# Mutating a minibinder against a flavodoxin-like protein

The target was a flavodoxin-like domain-containing protein from Spirochaetales.

Target sequence: MFNVAIIYAPQKSELKGLAEIIKDAFNTKNFKVNIKSASQAGIPDIAAAEILILAANSSGSTPIHSDFSEILRALNGVNLAGRLAGFCTVNTSDTLKAFKEVLNDSEAVIGPELFLSAKGEKERKAEIKSWIEELSGKFEEMTQKYGI

Starting binder sequence: MSRPYRYSFLYNKKKGDLIAYDNREGEVVAAVYTNLKVENLSGKPISEEEIERMKAEALKYMRKHGIKR

Computed backbone of the complex, before any changes:
């Protein structure tokens, strides 16, 4: 069973509920999924995970909500080889670009990303389900090709 | 899909260590340096058998990802 970490921000936001929907989209026979607020996340949460899901909104002029500041600073110099990263946002594609830039030299495999534009609950669940199926399929390819 | 190894590793290039997450215990238990020295981070003893397994898995991880001893 492989580990998934879902790290989200802001802590008091719809992103918490979306993180639960993301968790529920994973097959629990294959994945153990843990959710953490970015303000409470640390290196142990990253070390545990083969799939790292980062879900955030922007705040003011900051493309990634400031709750992520400490964990992203802690990742400086850290190699994420063997891990798959997925990015999700609801308010601006600038956040997805910023996550990609932060992890560009980490050696993580960058998976499909989601800009969740739908507002209805059923539509959101469907978009998330499709995204997680694509992300899980990418991970299965990685485990077969690279022997993870 | 099943996990072939007990430990997951996170390499910090600045510190020259691998943080070892123990998938059986569900926590970080050690830092394994690239010279295979093990620093216990768990607050409890790690058995000699567990240390030897951790070193062996760390060495395989380093070879797979081009991390030099």

Every structure and every effect on binding described here came from computation, not experiment.

Round 1. The sequence containing Tyr21Asn + Lys64Arg was predicted to bind far more loosely than the starting design, which remained the current lead. Tyr21, on the binder's second strand, had rested against target Ala47 and Ala48, while Lys64, on its helix, had hydrogen-bonded to the backbone of target Gly147. The variant could not be placed reliably. A small, polar asparagine may cover two alanines poorly, but this round alone could not separate the mutations.

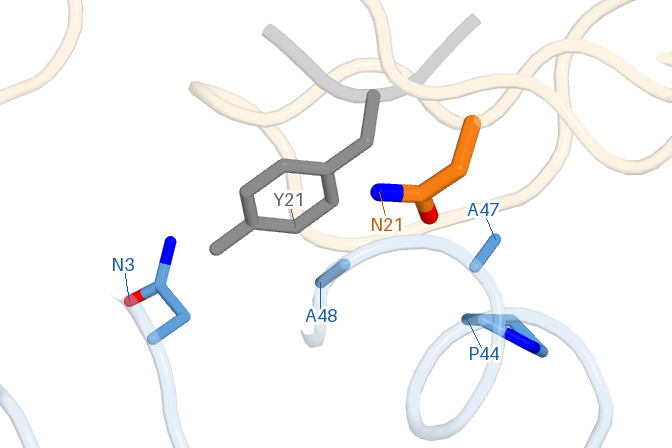
Tyr21Asn near target Pro44, Ala47 and Ala48, with the old side chain gray, the new one orange and target residues blue. In every panel, a dashed line is a polar contact in that particular model; the text follows the consensus of the predictions, so the two can differ.

Round 2. With Lys64Arg alone, the binder gripped the target better in the prediction, and this became the current lead. Arginine gave up the bond to target Gly147 and only grazed target Tyr146, which hardly explained the gain, although binder Met1 acquired a backbone hydrogen bond to target Asn30. The result pointed to Tyr21Asn as the likely trouble in round 1.

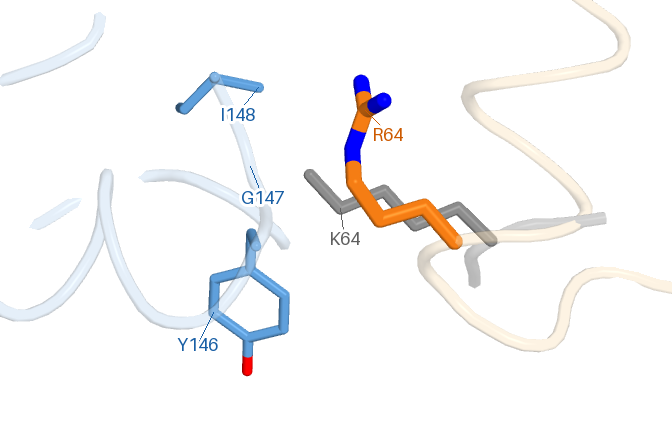
Lys64Arg beside target Tyr146, Gly147 and Ile148.

Round 3. Judged against the current lead, Phe9Tyr + Tyr61Trp conferred greatly diminished predicted binding and was dropped. Phe9, on the binder's first strand, had bonded through its backbone to target Arg83, and helical Tyr61 had hydrogen-bonded to the backbone of target Ala81. No trustworthy complex emerged. Tryptophan is bulkier and lacks tyrosine's hydroxyl, a plausible cause, but the hydroxyl added at position 9 could also have mattered.

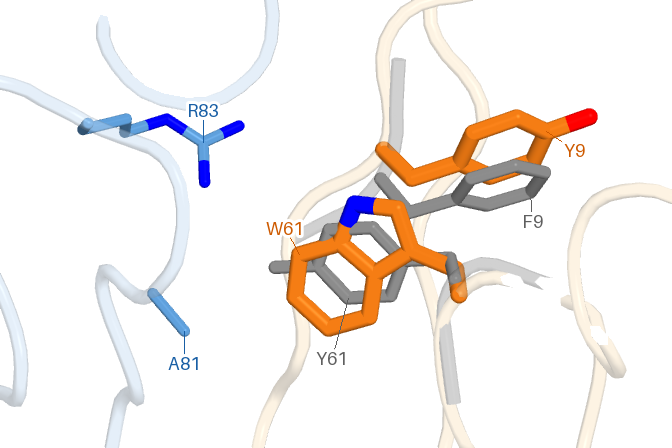
Phe9Tyr + Tyr61Trp overlaid on the earlier design's pose, with target Ala81 and Arg83.

Round 4. Introducing Val28Ala gave a large decline in predicted binding, so valine stayed. From the binder's third strand it had touched Pro44, in a target helix, and the alanine variant found no convincing position on the target. This small nonpolar contact probably needed more reach than a methyl group offers; alanine also favors strands less than valine does.

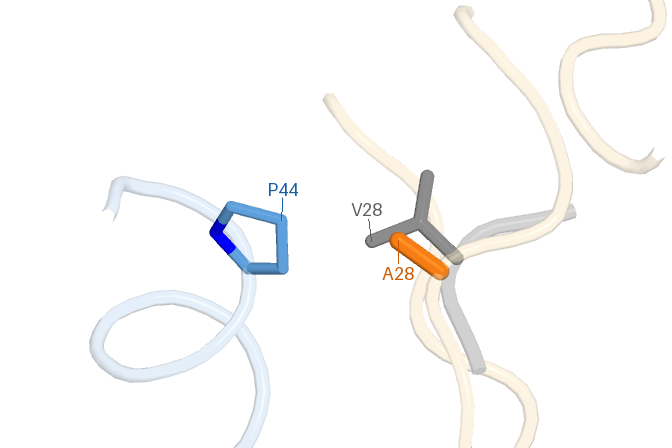
Val28Ala opposite target Pro44.

Round 5. The sequence containing Asn23Tyr + His65Phe was predicted to bind more tightly and became the current lead. In a binder loop, Asn23 had hydrogen-bonded to target Asn3; Tyr23 lay against target Asn3 and Ala48 and bonded to Glu50 and the Ala48 backbone. On the binder's helix, Phe65 extended histidine's contact with target Ala81 to Gly82 and Tyr146. Elsewhere, binder Tyr5 gained a bond to target Glu50 as binder Ser8 lost one. Both new rings covered more of the target, so neither could take sole credit.

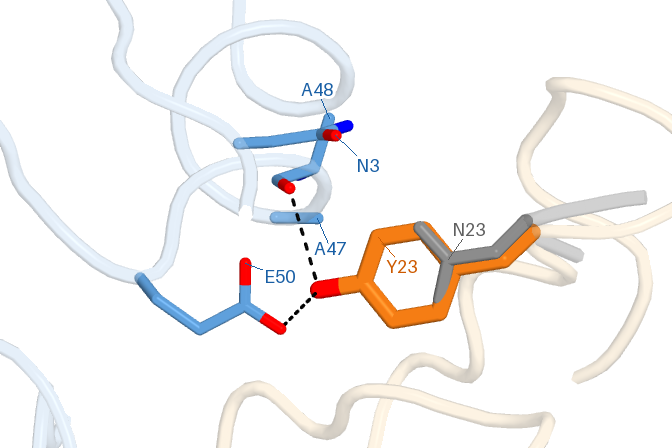
Asn23Tyr among target Asn3, Ala47, Ala48 and Glu50.

Round 6. With Arg3Gln + Arg64Asn, the modelled binder gripped the target far worse, and the pair was discarded. Arg3, in the binder's opening loop, had formed a salt bridge with target Glu50, touched Phe2, and hydrogen-bonded to Asn3 and the Met1 backbone. In the current lead, Arg64 leaned on target Tyr146 and bonded to its backbone. The new contacts could not be established, but losing the charge facing target Glu50 was a plausible cost.

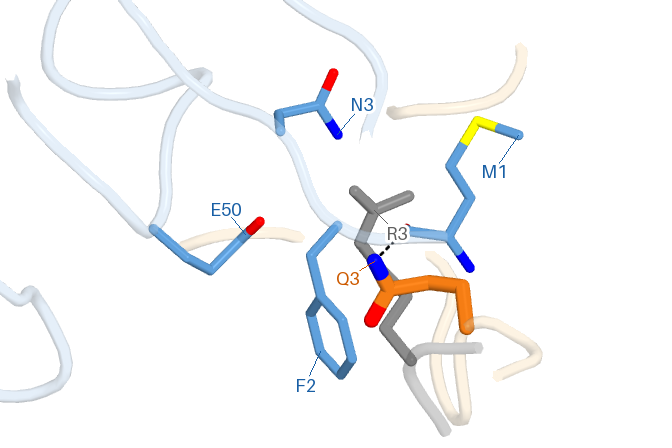
Arg3Gln with target Met1, Phe2, Asn3 and Glu50.

Round 7. Judged against the current lead, Arg3Lys + Arg64Gln conferred diminished predicted binding and was not kept. Lys3 preserved the salt bridge to target Glu50 and the contacts with target Met1 and Phe2, but lost the bond to Asn3. Gln64 retained arginine's contacts with target Tyr146, without the charge. Arginine's branched tip may reach more partners from position 3 than lysine can, though the pairing left that unproven.

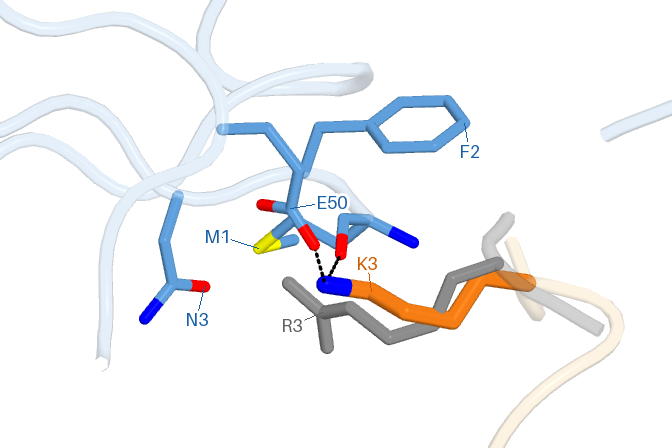
Arg3Lys with target Met1, Phe2, Asn3 and Glu50.

Round 8. Introducing Ser8Asn brought a decline in computed binding, leaving the current lead unchanged. On the binder's first strand, asparagine kept serine's hydrogen bonds to target Arg83 and the Ala47 backbone and added one to Glu50. However, binder Tyr5 lost its own bond to that glutamate, and binder Arg3 lost those to target Met1 and Asn3. The added bond seemed to come at the expense of the surrounding network.

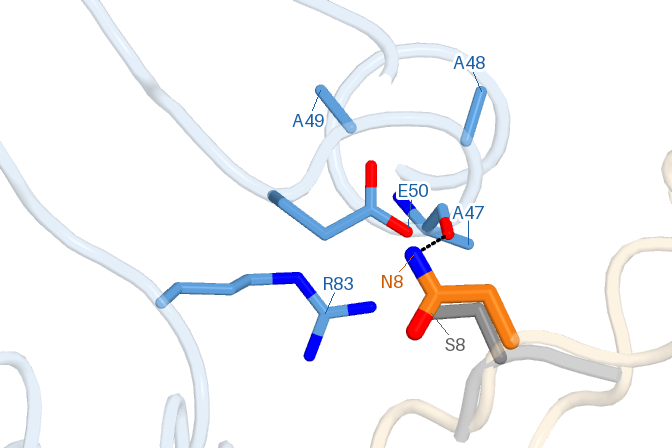
Ser8Asn near target Ala47, Glu50 and Arg83.

Round 9. The sequence containing Leu10Met + Arg64Ile was predicted to bind with about unchanged tightness and was not adopted. Leu10, on the binder's first strand, had nestled against target Ile46, Ala47, Val78 and Arg83; flexible methionine kept these and also reached Ile43 and Leu80. Binder Ile64 still touched target Tyr146 but lost the bond to its backbone. A gain may have offset a loss, or both mutations may have been nearly neutral.

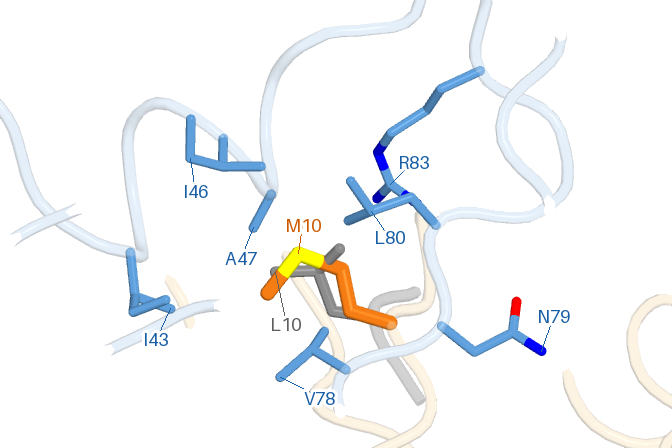
Leu10Met among target Ile43, Ile46, Ala47, Val78, Leu80 and Arg83.

Round 10. With Leu10Tyr + Asn12Ser, the binder was expected to grip far worse, and neither mutation was retained. Binder Asn12, on the first strand, had only brushed target Gly77, whereas Leu10 had occupied the largely nonpolar patch around target Ile46 and Val78. No dependable arrangement was found for the variant. A rigid ring with a polar tip may have fitted that patch badly, although a cost from serine could not be excluded.

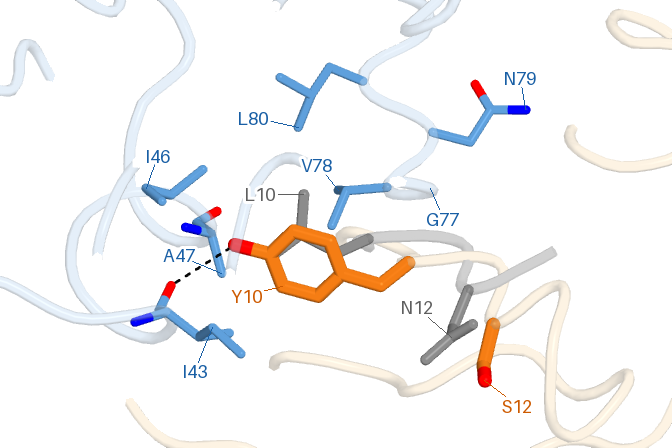
Leu10Tyr + Asn12Ser near target Ile46, Ala47, Gly77 and Val78.

Round 11. Against the current lead, Ser8Phe + Phe65Lys conferred sharply diminished predicted binding and was set aside. The modelled complex was too uncertain to supply new contacts, and either mutation could have hurt. Phenylalanine's side chain could not replace the hydrogen bonds from binder Ser8 to target Ala47 and Arg83, while lysine put a charge where a ring had covered target Ala81, Gly82 and Tyr146.

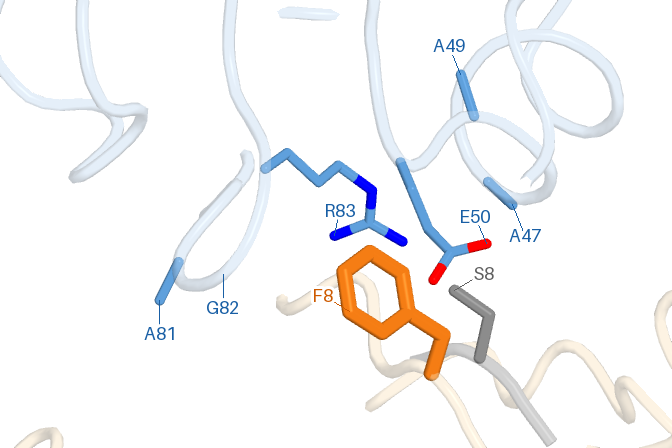
Ser8Phe near target Ala47, Glu50 and Arg83.

Round 12. Introducing Tyr5His + Lys14Met produced a steep decline in predicted binding, so the current lead stood. Tyr5, in the binder's opening loop, had hydrogen-bonded to target Glu50 and lain against it and Ile148; histidine merely skimmed Ile148. Binder Tyr23 also lost its hold on target Ala48. Binder loop position 14 scarcely met target Gly77 before or after, making the loss of tyrosine's reach and hydroxyl the likelier cause.

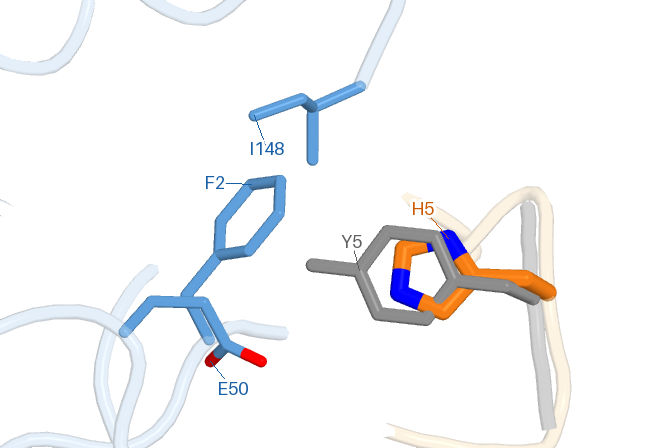
Tyr5His with target Phe2, Glu50 and Ile148.

Round 13. The sequence containing Leu10Asp bound far more loosely in the prediction and was rejected. Leucine's contacts with target Ile46, Ala47, Val78 and Arg83 gave way to a complex with no reliable geometry. Aspartate is short and charged, and stripping its water away beside nonpolar side chains probably cost more than any attraction to target Arg83 could repay.

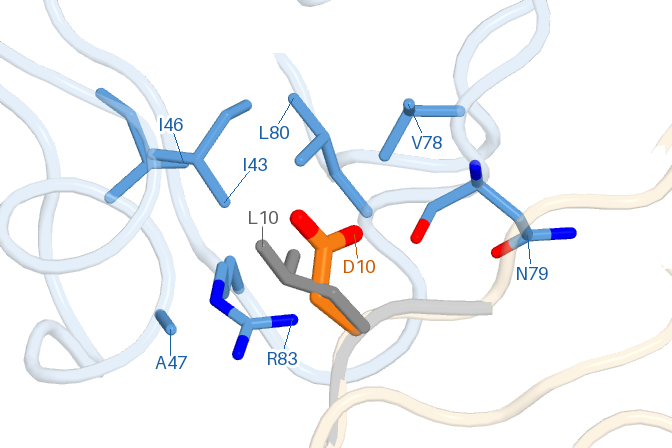
Leu10Asp overlaid on the earlier design's pose, with target Ile46, Ala47, Val78 and Arg83.

Round 14. With Tyr5His + Leu10Trp, the binder's predicted grip was far worse, and the pair went no further. No credible placement showed what replaced the bond from binder Tyr5 to target Glu50, or the fit of Leu10 against target Ile46 and Val78. Tryptophan may have been too large, but Tyr5His was already suspect from round 12, so this said little about tryptophan alone.

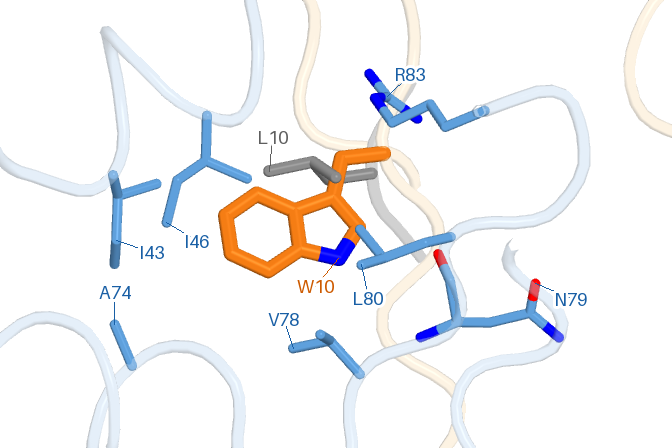
Leu10Trp among target Ile43, Ile46, Val78 and Leu80.

Round 15. Judged against the current lead, Phe65Ile conferred greatly diminished computed binding, and phenylalanine stayed. Isoleucine still touched target Ala81 but no longer reached Gly82 or Tyr146. Along the binder's helix, Tyr61 stopped packing against target Ala81, and Arg64 lost its bond to the backbone of target Tyr146. Being hydrophobic was apparently insufficient: the broad ring seemed to span this surface and help seat its neighbors.

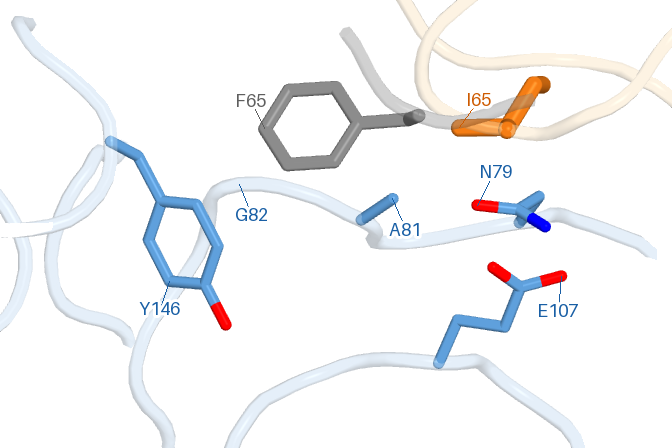
Phe65Ile facing target Ala81, Gly82 and Tyr146.

Round 16. Introducing Ser8Asn + Val28Ile gave an improvement in predicted binding, and both entered the current lead. Ile28 kept valine's contact with target Pro44 and extended to Ala47. Asn8 bonded only to target Arg83, this time leaving Glu50 to its existing partners, while binder Ser2 gained a bond to the backbone of target Met1. Because Ser8Asn alone had hurt, the larger nonpolar side chain at position 28 probably drove the gain, though the mutations may have interacted.

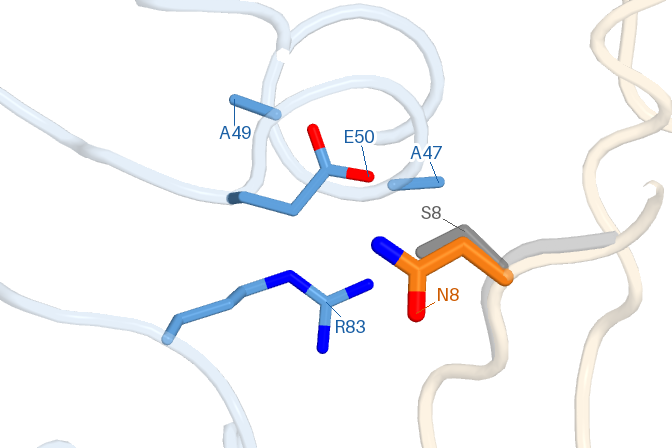
Ser8Asn with target Ala47, Ala49, Glu50 and Arg83.

Round 17. The sequence containing Pro4Lys + Arg63Glu was predicted to bind more loosely and was not carried forward. Lys4 kept proline's contact with target Ile148 and added Gly147, yet its binder neighbors Ser2, Arg3 and Tyr5 lost hydrogen bonds to target Met1, Asn3 and Glu50, respectively. Proline's rigidity may have organized this loop. Position 63, on the binder's helix, made no lasting target contact in either form, although reversing its charge could have acted indirectly.

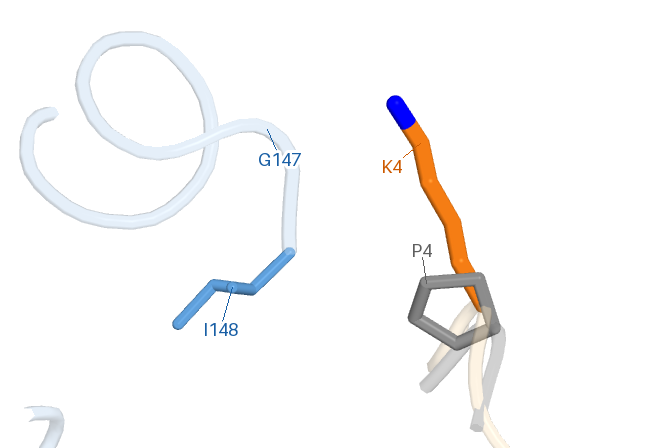
Pro4Lys beside target Gly147 and Ile148.

The best design overall came from round 16. It carried Ser8Asn + Asn23Tyr + Val28Ile + Lys64Arg + His65Phe, had a confidently modelled interface, and was predicted to bind far better than the starting design.

Final binder sequence: MSRPYRYNFLYNKKKGDLIAYDYREGEIVAAVYTNLKVENLSGKPISEEEIERMKAEALKYMRRFGIKR

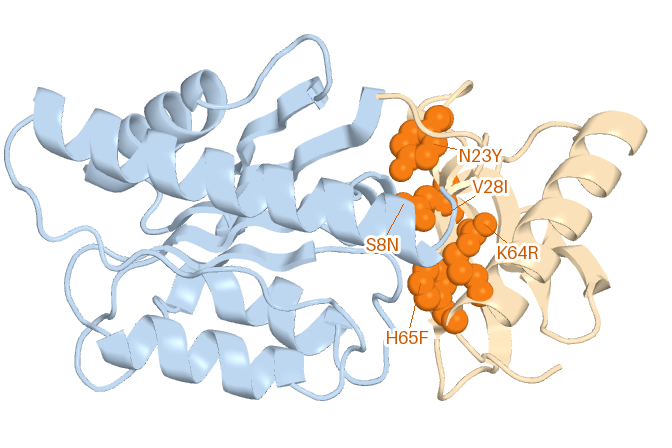
The whole final complex, with the target pale blue, the binder pale orange and side chains that differ from the start as orange spheres.

The predictions favored a binder that laid its first strand along a target loop, with backbone hydrogen bonds from binder Phe9, Tyr11 and Lys13 to target Arg83, Asn79 and Gly77. Beside these, they favored well-sized nonpolar side chains: leucine, or perhaps methionine, at position 10 against target Ile46 and Val78, and isoleucine at 28 against target Pro44 and Ala47. Aromatic rings appeared to suit the target's small residues, with binder Tyr21 and Tyr23 over target Ala48, and binder Tyr61 and Phe65 over target Ala81.

Around target Glu50, the predictions favored an intact polar network from binder Arg3, Tyr5 and Tyr23, possibly steadied by Pro4. At binder position 64, near target Tyr146, they preferred arginine to lysine. They argued against aspartate at 10, alanine at 28, trading the ring at 65 for isoleucine, and adding a hydrogen bond at the expense of existing ones. Less certainly, because the evidence came from paired mutations, they also disfavored bulky rings at 8 or 10 and replacing the tyrosines at 5, 21 or 61.